Our target is a plasmid mobilization protein from Thiothrix, or possibly one domain of it. The site is a long, mostly helical surface, with hydrophobic side chains running between polar and charged ones. Against it we set a 75-residue minibinder made of two helices.

Here is the target: MGSETRKKTRIVRTRVTPQEWQVIEALADTCSLSVPEFMRQMALGHTPKSTLDEQAILEMAKVNGDMGRIVGVLKLWLSTDQKNTEAFNYNIPNLVSEIRVLKDALRKVLERL

And here is the starting binder: KKKLKKIIRKLRKISAKIFDTFESFLKELKKASKAKTSESKKKQLKLLQKALKKFSKFFKKFFKLFKKLYKEFKQ

Every structure and outcome here is a model's prediction, and experiments might disagree. Each round mutates the parent sequence, meaning the best design so far. Mutated residues are always the binder's, and the residues they touch are the target's.

We begin with L26Y and L29V, in the first helix. Leu26 rests on Val96 and Ile99, and Leu29 on Phe88 and Ile92. Here's my read on the pair: probably a loss in affinity. No reliable pose emerges. Tyrosine may crowd this hydrophobic patch, or valine may fall short of it.

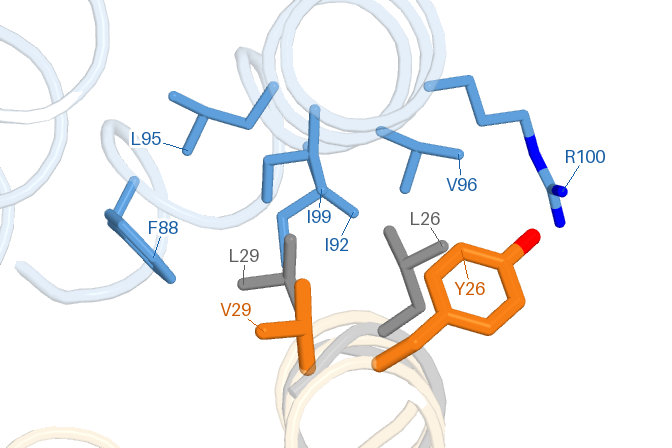
L26Y and L29V laid onto the parent's pose near target Phe88, Ile92, Val96 and Ile99, with old side chains gray, new ones orange and target residues blue. These views use one predicted model apiece and draw its polar contacts as dashes; the description keeps to bonds found in a majority of the models.

Round two makes F19Y and F59H. Phe19 lies against Lys103, Leu106, Arg107 and Leu110, and Phe59 against Asn64 and Met67. This variant is likely to bind far more avidly than the parent sequence, and replaces it. Tyr19 keeps Lys103, while His59 keeps Met67 and hydrogen-bonds to Asn64's side chain and backbone. Polar rings plausibly suit these partly polar surroundings, though I can't divide the credit.

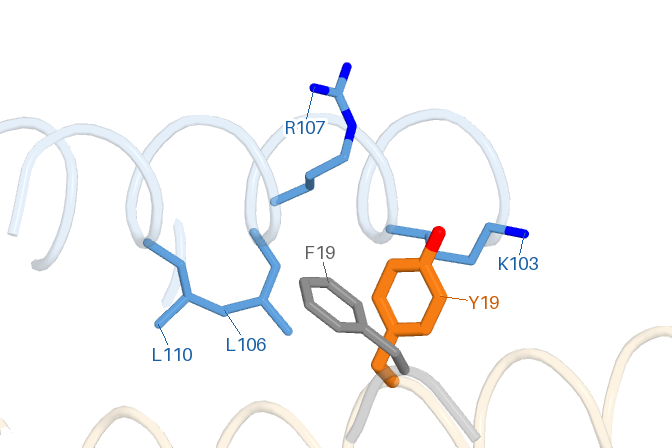
F19Y beside target Lys103, Leu106, Arg107 and Leu110.

Next come K3I, L26I, S33A and F62Y. Lys3 has no lasting partner, Leu26 meets Val96, Ile99 and Arg100, Ser33 meets Ile92, and Phe62 meets Asn64, Met67 and Leu106. With these in place, the target is predicted to be engaged better, so all four carry forward. The first three positions keep their contacts unchanged. Tyr62 trades Leu106 for Met60 and hydrogen-bonds to its backbone, which may be the useful addition.

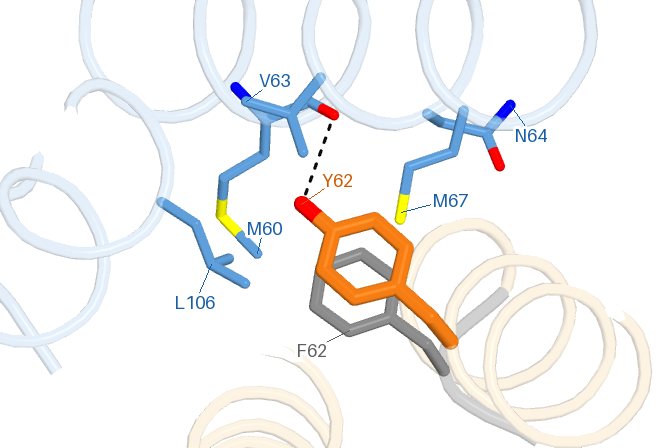
F62Y among target Met60, Asn64, Met67 and Leu106.

Round four tries L11I and K61Q. Leu11 sits on Met60, while Lys61 makes no regular contact. My read is probably a large loss in affinity. The model cannot place this binder with confidence. Isoleucine branches close to the backbone and might fit less well, but the contacts don't explain so large a drop.

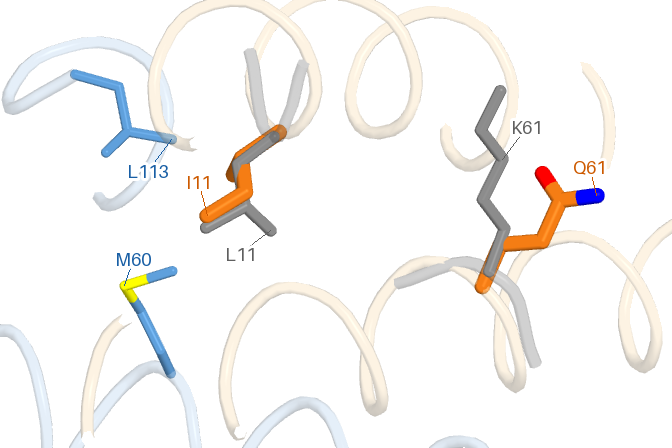
L11I and K61Q laid onto the parent's pose, with target Met60 and Leu113.

Now take I18V, E23W and Y62M. Ile18 touches Met67 and Leu106, Glu23 forms salt bridges with Arg100 and Lys103, and Tyr62 holds Met60's backbone. The variant is likely to bind far less avidly than the parent sequence. Again there is no trustworthy pose. A shorter hydrophobe, a lost charge and a missing hydroxyl could each contribute.

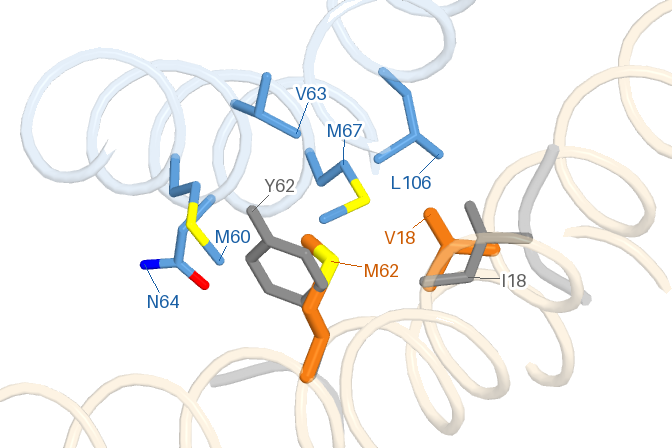
I18V and Y62M laid onto the parent's pose, near target Met60, Asn64, Met67 and Leu106.

Round six brings F22A, L45Q and F63G. Phe22 covers Ile99, Leu102, Lys103 and Leu106, Leu45 leans on Trp77, and Phe63 on Asn64. With these in place, predicted engagement improves, and we have a new parent sequence. Yet the new residues only graze Ile99, Leu78 and Asn64, respectively. Elsewhere, binder Tyr19 gains Leu106, Leu29 gains Val96 and Leu48 gains Leu74, so shedding bulk may let the helices settle better.

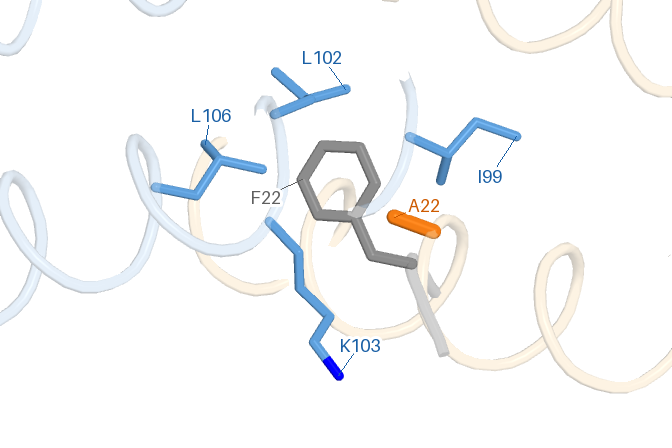
F22A facing target Ile99, Leu102, Lys103 and Leu106.

Then we have Y19F, E23I, K36L and Q44E. Tyr19 lies along Lys103, Leu106 and Arg107, Glu23 now just brushes Lys103, Lys36 is free in the loop, and Gln44 touches Phe88. Here's my read: probably a steep fall in affinity. No dependable pose is found. Stripping both a hydroxyl and an acid from beside the target's basic residues is one possible cause.

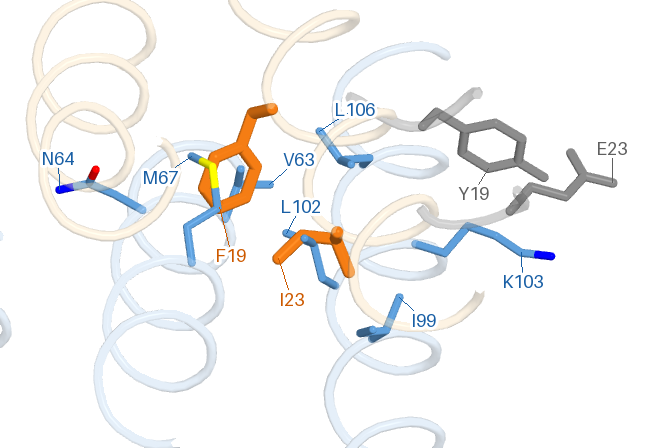
Y19F and E23I laid onto the parent's pose, with target Ile99, Leu102, Lys103 and Leu106.

Round eight combines R12L, A22S, E23Y and A51Q. Arg12 hydrogen-bonds to Leu113's backbone, Ala22 and Glu23 skim Ile99 and Lys103, and Ala51 sits on Leu74. This variant is expected to bind much less avidly than the parent sequence. The binder shifts, putting Leu12 on Lys103, Leu106 and Arg107 and Ser22 near Ile92, Leu95 and Val96, while Tyr23 and Gln51 find no partner. Leucine's side chain cannot hydrogen-bond, so an anchor may have gone.

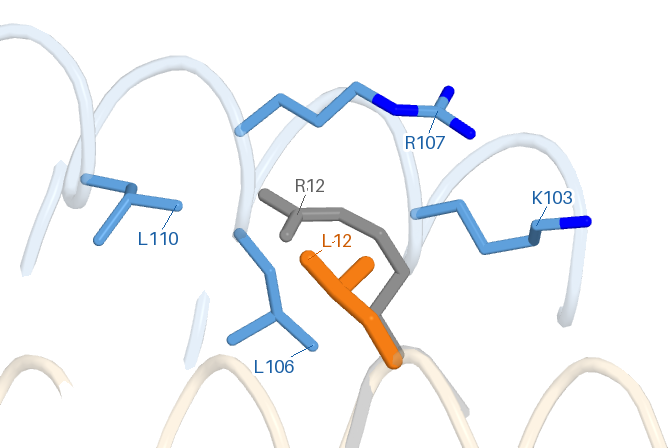
R12L with target Lys103, Leu106, Arg107 and Leu110, the old binder laid onto the new pose.

On to R12K, K30L and A32I. Arg12 holds Leu113, Lys30 touches Val96 near the like-charged Arg100, and Ala32 has no partner. With these in place, the target is predicted to be engaged less well. Lys12 preserves the hydrogen bond, Leu30 hardly reaches Val96, and Ile32 meets Trp77, Phe88 and Ile92. But binder Leu48, Leu52 and Phe55 each lose contact with part of the target, so the added bulk may disturb the second helix.

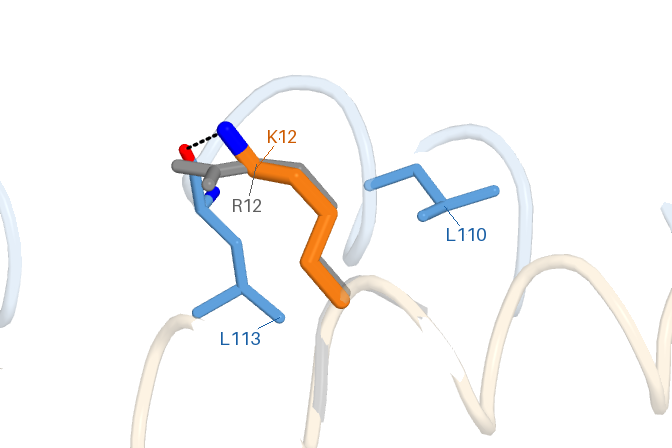
R12K beside target Leu110 and Leu113, the old binder laid onto the new pose.

Round ten makes A16I, K30G, K67N and F73L. Ala16 grazes Leu110, Lys30 rests on Val96, Lys67 is unengaged, and Phe73 touches the target's Leu52. My read is probably no real difference in affinity, so the parent sequence stays. Ile16 settles on Leu110, Leu73 moves to Ile57, and Gly30 and Asn67 hold nothing. Small gains and losses may cancel.

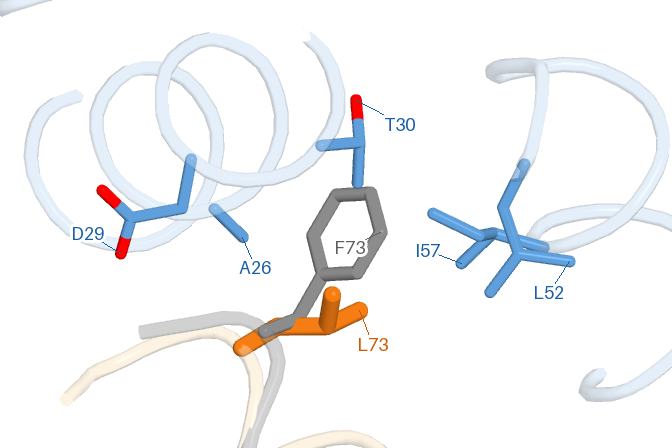
F73L near target Leu52 and Ile57, the old binder laid onto the new pose.

Next are R12K and S56A, where Arg12 bonds to Leu113 and Ser56 just reaches Val71. The variant is likely to bind about as well as the parent sequence, which we keep. Lys12 makes the same backbone bond, and Ala56 rests on Val71. Either long, basic donor seems to serve, which points to K30L or A32I in round nine.

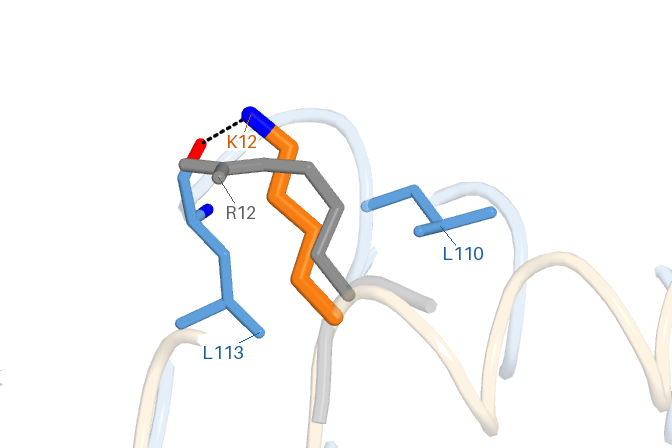
R12K with target Leu110 and Leu113.

Round twelve tries K41L, H59E, F66V and F73Y. Lys41 brushes Thr85, His59 bonds to Asn64, Phe66 covers Ile57, Met60 and Ala61, and Phe73 meets target Leu52. With these in place, modelled engagement is worse. Leu41 picks up Phe88 and Tyr73 bonds to Glu54's backbone, but Glu59 retains only Met67 and Val66 loses Ile57. Thinner packing along the second helix may outweigh the additions.

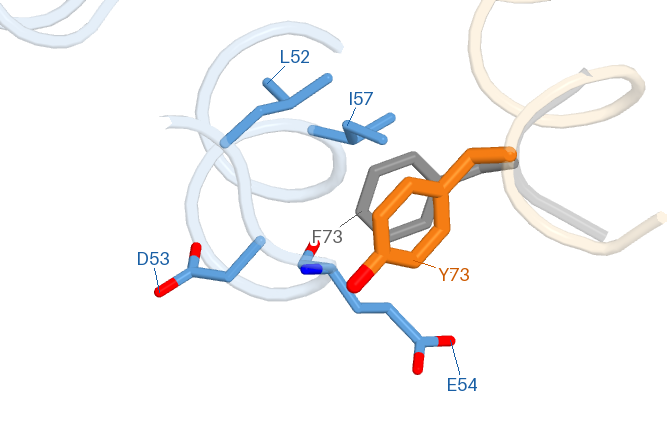
F73Y among target Leu52, Asp53, Glu54 and Ile57, the old binder laid onto the new pose.

Now consider K41P, L52K, S56A and Y62I. Lys41 and Ser56 lightly touch Thr85 and Val71, binder Leu52 nestles among Val71, Leu74, Lys75 and Leu78, and Tyr62 bonds to Met60. Here's my read: probably a large loss in affinity. The pose becomes uncertain. S56A was tolerated earlier, so I suspect the proline in a helix, the charge in a hydrophobic patch, or the lost tyrosine.

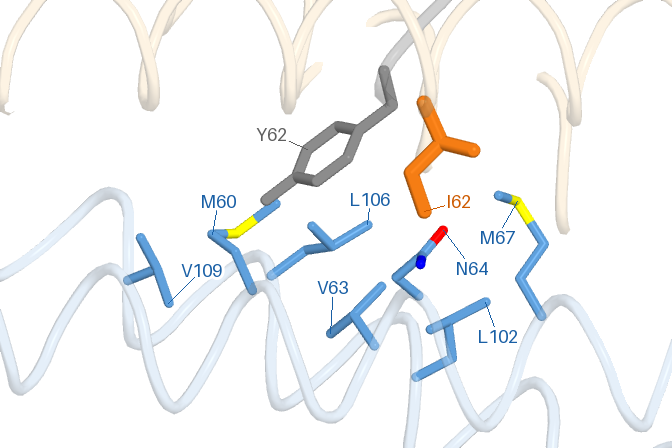
Y62I with target Met60, Val63, Asn64 and Met67.

Round fourteen pairs F25M with Q45L. Phe25 and Gln45 make only glancing contact, with Ile99 and Leu78 respectively. This variant is likely to bind about as avidly as the parent sequence, and is not adopted. Met25 reaches Leu74 and Ile99, and Leu45 reaches Trp77, Leu78 and Phe88. Binder Leu48 and Leu52 give up Leu74 and Leu78, so packing seems merely redistributed.

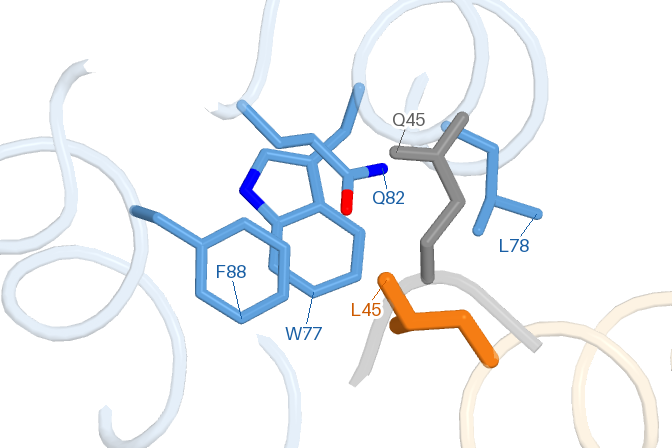
Q45L beside target Trp77, Leu78, Gln82 and Phe88.

Then come A32I, Q49A and Y70V. Ala32 is unengaged, Gln49 lies on Leu78, and Tyr70 on Ile57. With these in place, the target is predicted to be held less well. Ile32 finds Trp77, but Ala49 scarcely reaches Leu78 and Val70 lets go altogether. The shorter side chains may cost more than isoleucine adds.

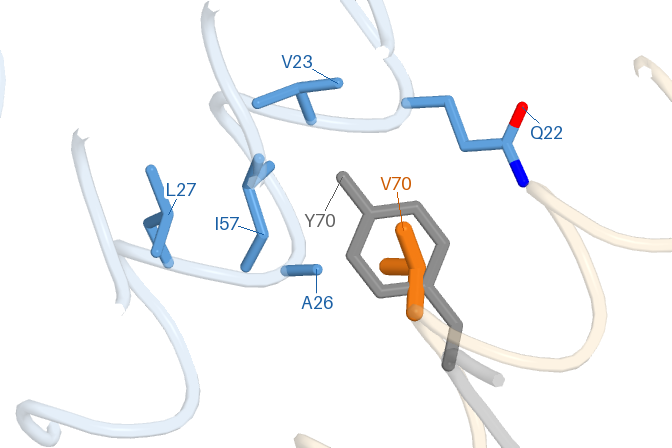
Y70V with target Val23, Ala26, Leu27 and Ile57.

Round sixteen makes Y19F, Q45L, H59Q and F73Y. Tyr19 spans Lys103, Leu106 and Arg107, Gln45 grazes Leu78, His59 bonds to Asn64, and Phe73 meets target Leu52. My read is probably a major loss in affinity. Phe19 adds Leu110, Leu45 moves to Gln82, Gln59 keeps only Met67, and Tyr73 bonds to Glu54's backbone. Y19F has now accompanied two large drops, hinting that the hydroxyl matters, though the contacts don't show how.

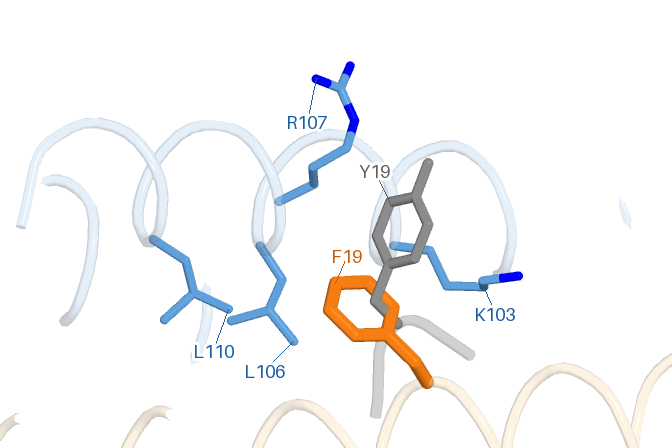
Y19F against target Lys103, Leu106, Arg107 and Leu110.

Next we have L11I, E23D and A32I. Leu11 skims Met60 and Leu113, Glu23 skims Lys103, and Ala32 has no partner. The variant is likely to bind far less avidly than the parent sequence. It docks differently, with Ile11 on Leu95 and both Asp23 and Ile32 out of contact. Each position has been changed in earlier losses, so I can't single one out.

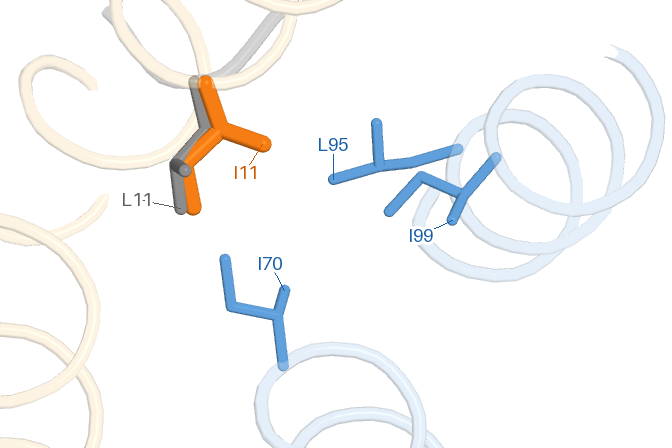
L11I near target Ile70, Leu95 and Ile99, the old binder laid onto the new pose.

Round eighteen tries A35S, Q49K and H59Q. Ala35 is free in the loop, Gln49 touches Leu78, and His59 bonds to Asn64 beside Met67 and Gly68. With these in place, predicted engagement matches that of the parent sequence, which stays. Ser35 remains free, Lys49 keeps Leu78, and Gln59 only brushes its neighbors. So histidine's bond looks dispensable, although a new one from binder Lys41 to Thr85's backbone may compensate.

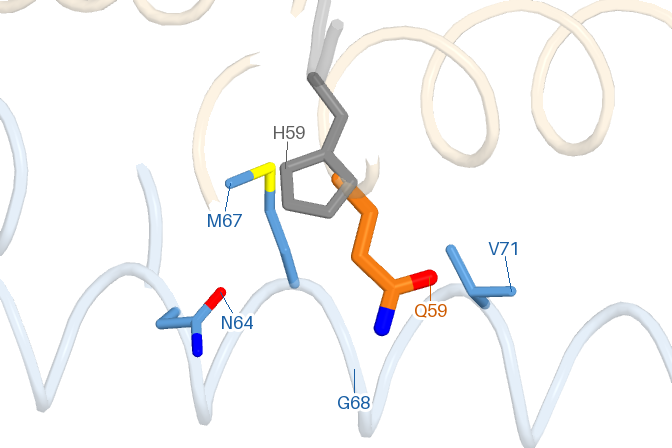
H59Q with target Asn64, Met67, Gly68 and Val71.

The best design overall is the one from round six, carrying K3I, F19Y, F22A, L26I, S33A, L45Q, F59H, F62Y and F63G. It is predicted to bind far better than the start, with a confidently modelled interface.

Its sequence is: KKILKKIIRKLRKISAKIYDTAESFIKELKKAAKAKTSESKKKQQKLLQKALKKFSKFHKKYGKLFKKLYKEFKQ

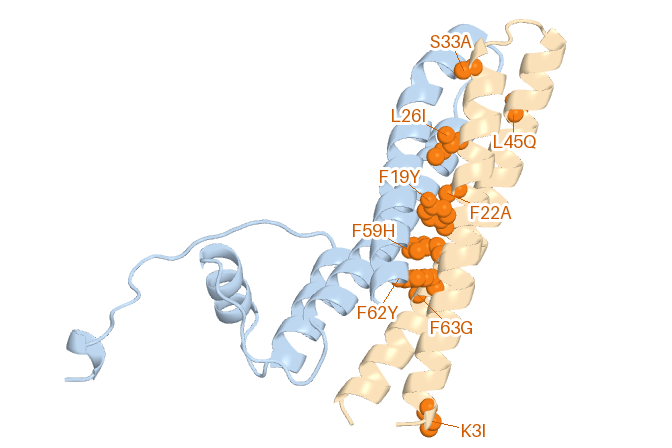
The final complex, with the target pale blue, the binder pale orange and side chains that differ from the start as orange spheres.

So what does this target want? Since mutations always came in groups, these are tendencies. The predictions favor a hydrophobic core, with binder Ile26 and Leu29 on the stretch from Ile92 to Ile99, and binder Leu48, Leu52 and Phe55 along Ile70 to Leu78 and across to Leu102. Binder Phe66 and Tyr70 extend that cover to Ile57.

Where the surface turns polar, they favor side chains that combine packing with polarity. That means tyrosine at binder position 19 against Lys103 and Arg107, tyrosine at 62 for Met60's backbone, and arginine or lysine at 12 for Leu113's backbone. At 59, histidine faces Asn64, and glutamine can be tolerated. Positions 22 and 63 can be small.

They argue against replacing either of those tyrosines, replacing Glu23, putting isoleucine at 11 or 32, or placing charge in the hydrophobic core. And they don't reward bulk for its own sake, because a larger side chain's new contacts often come with lost ones elsewhere.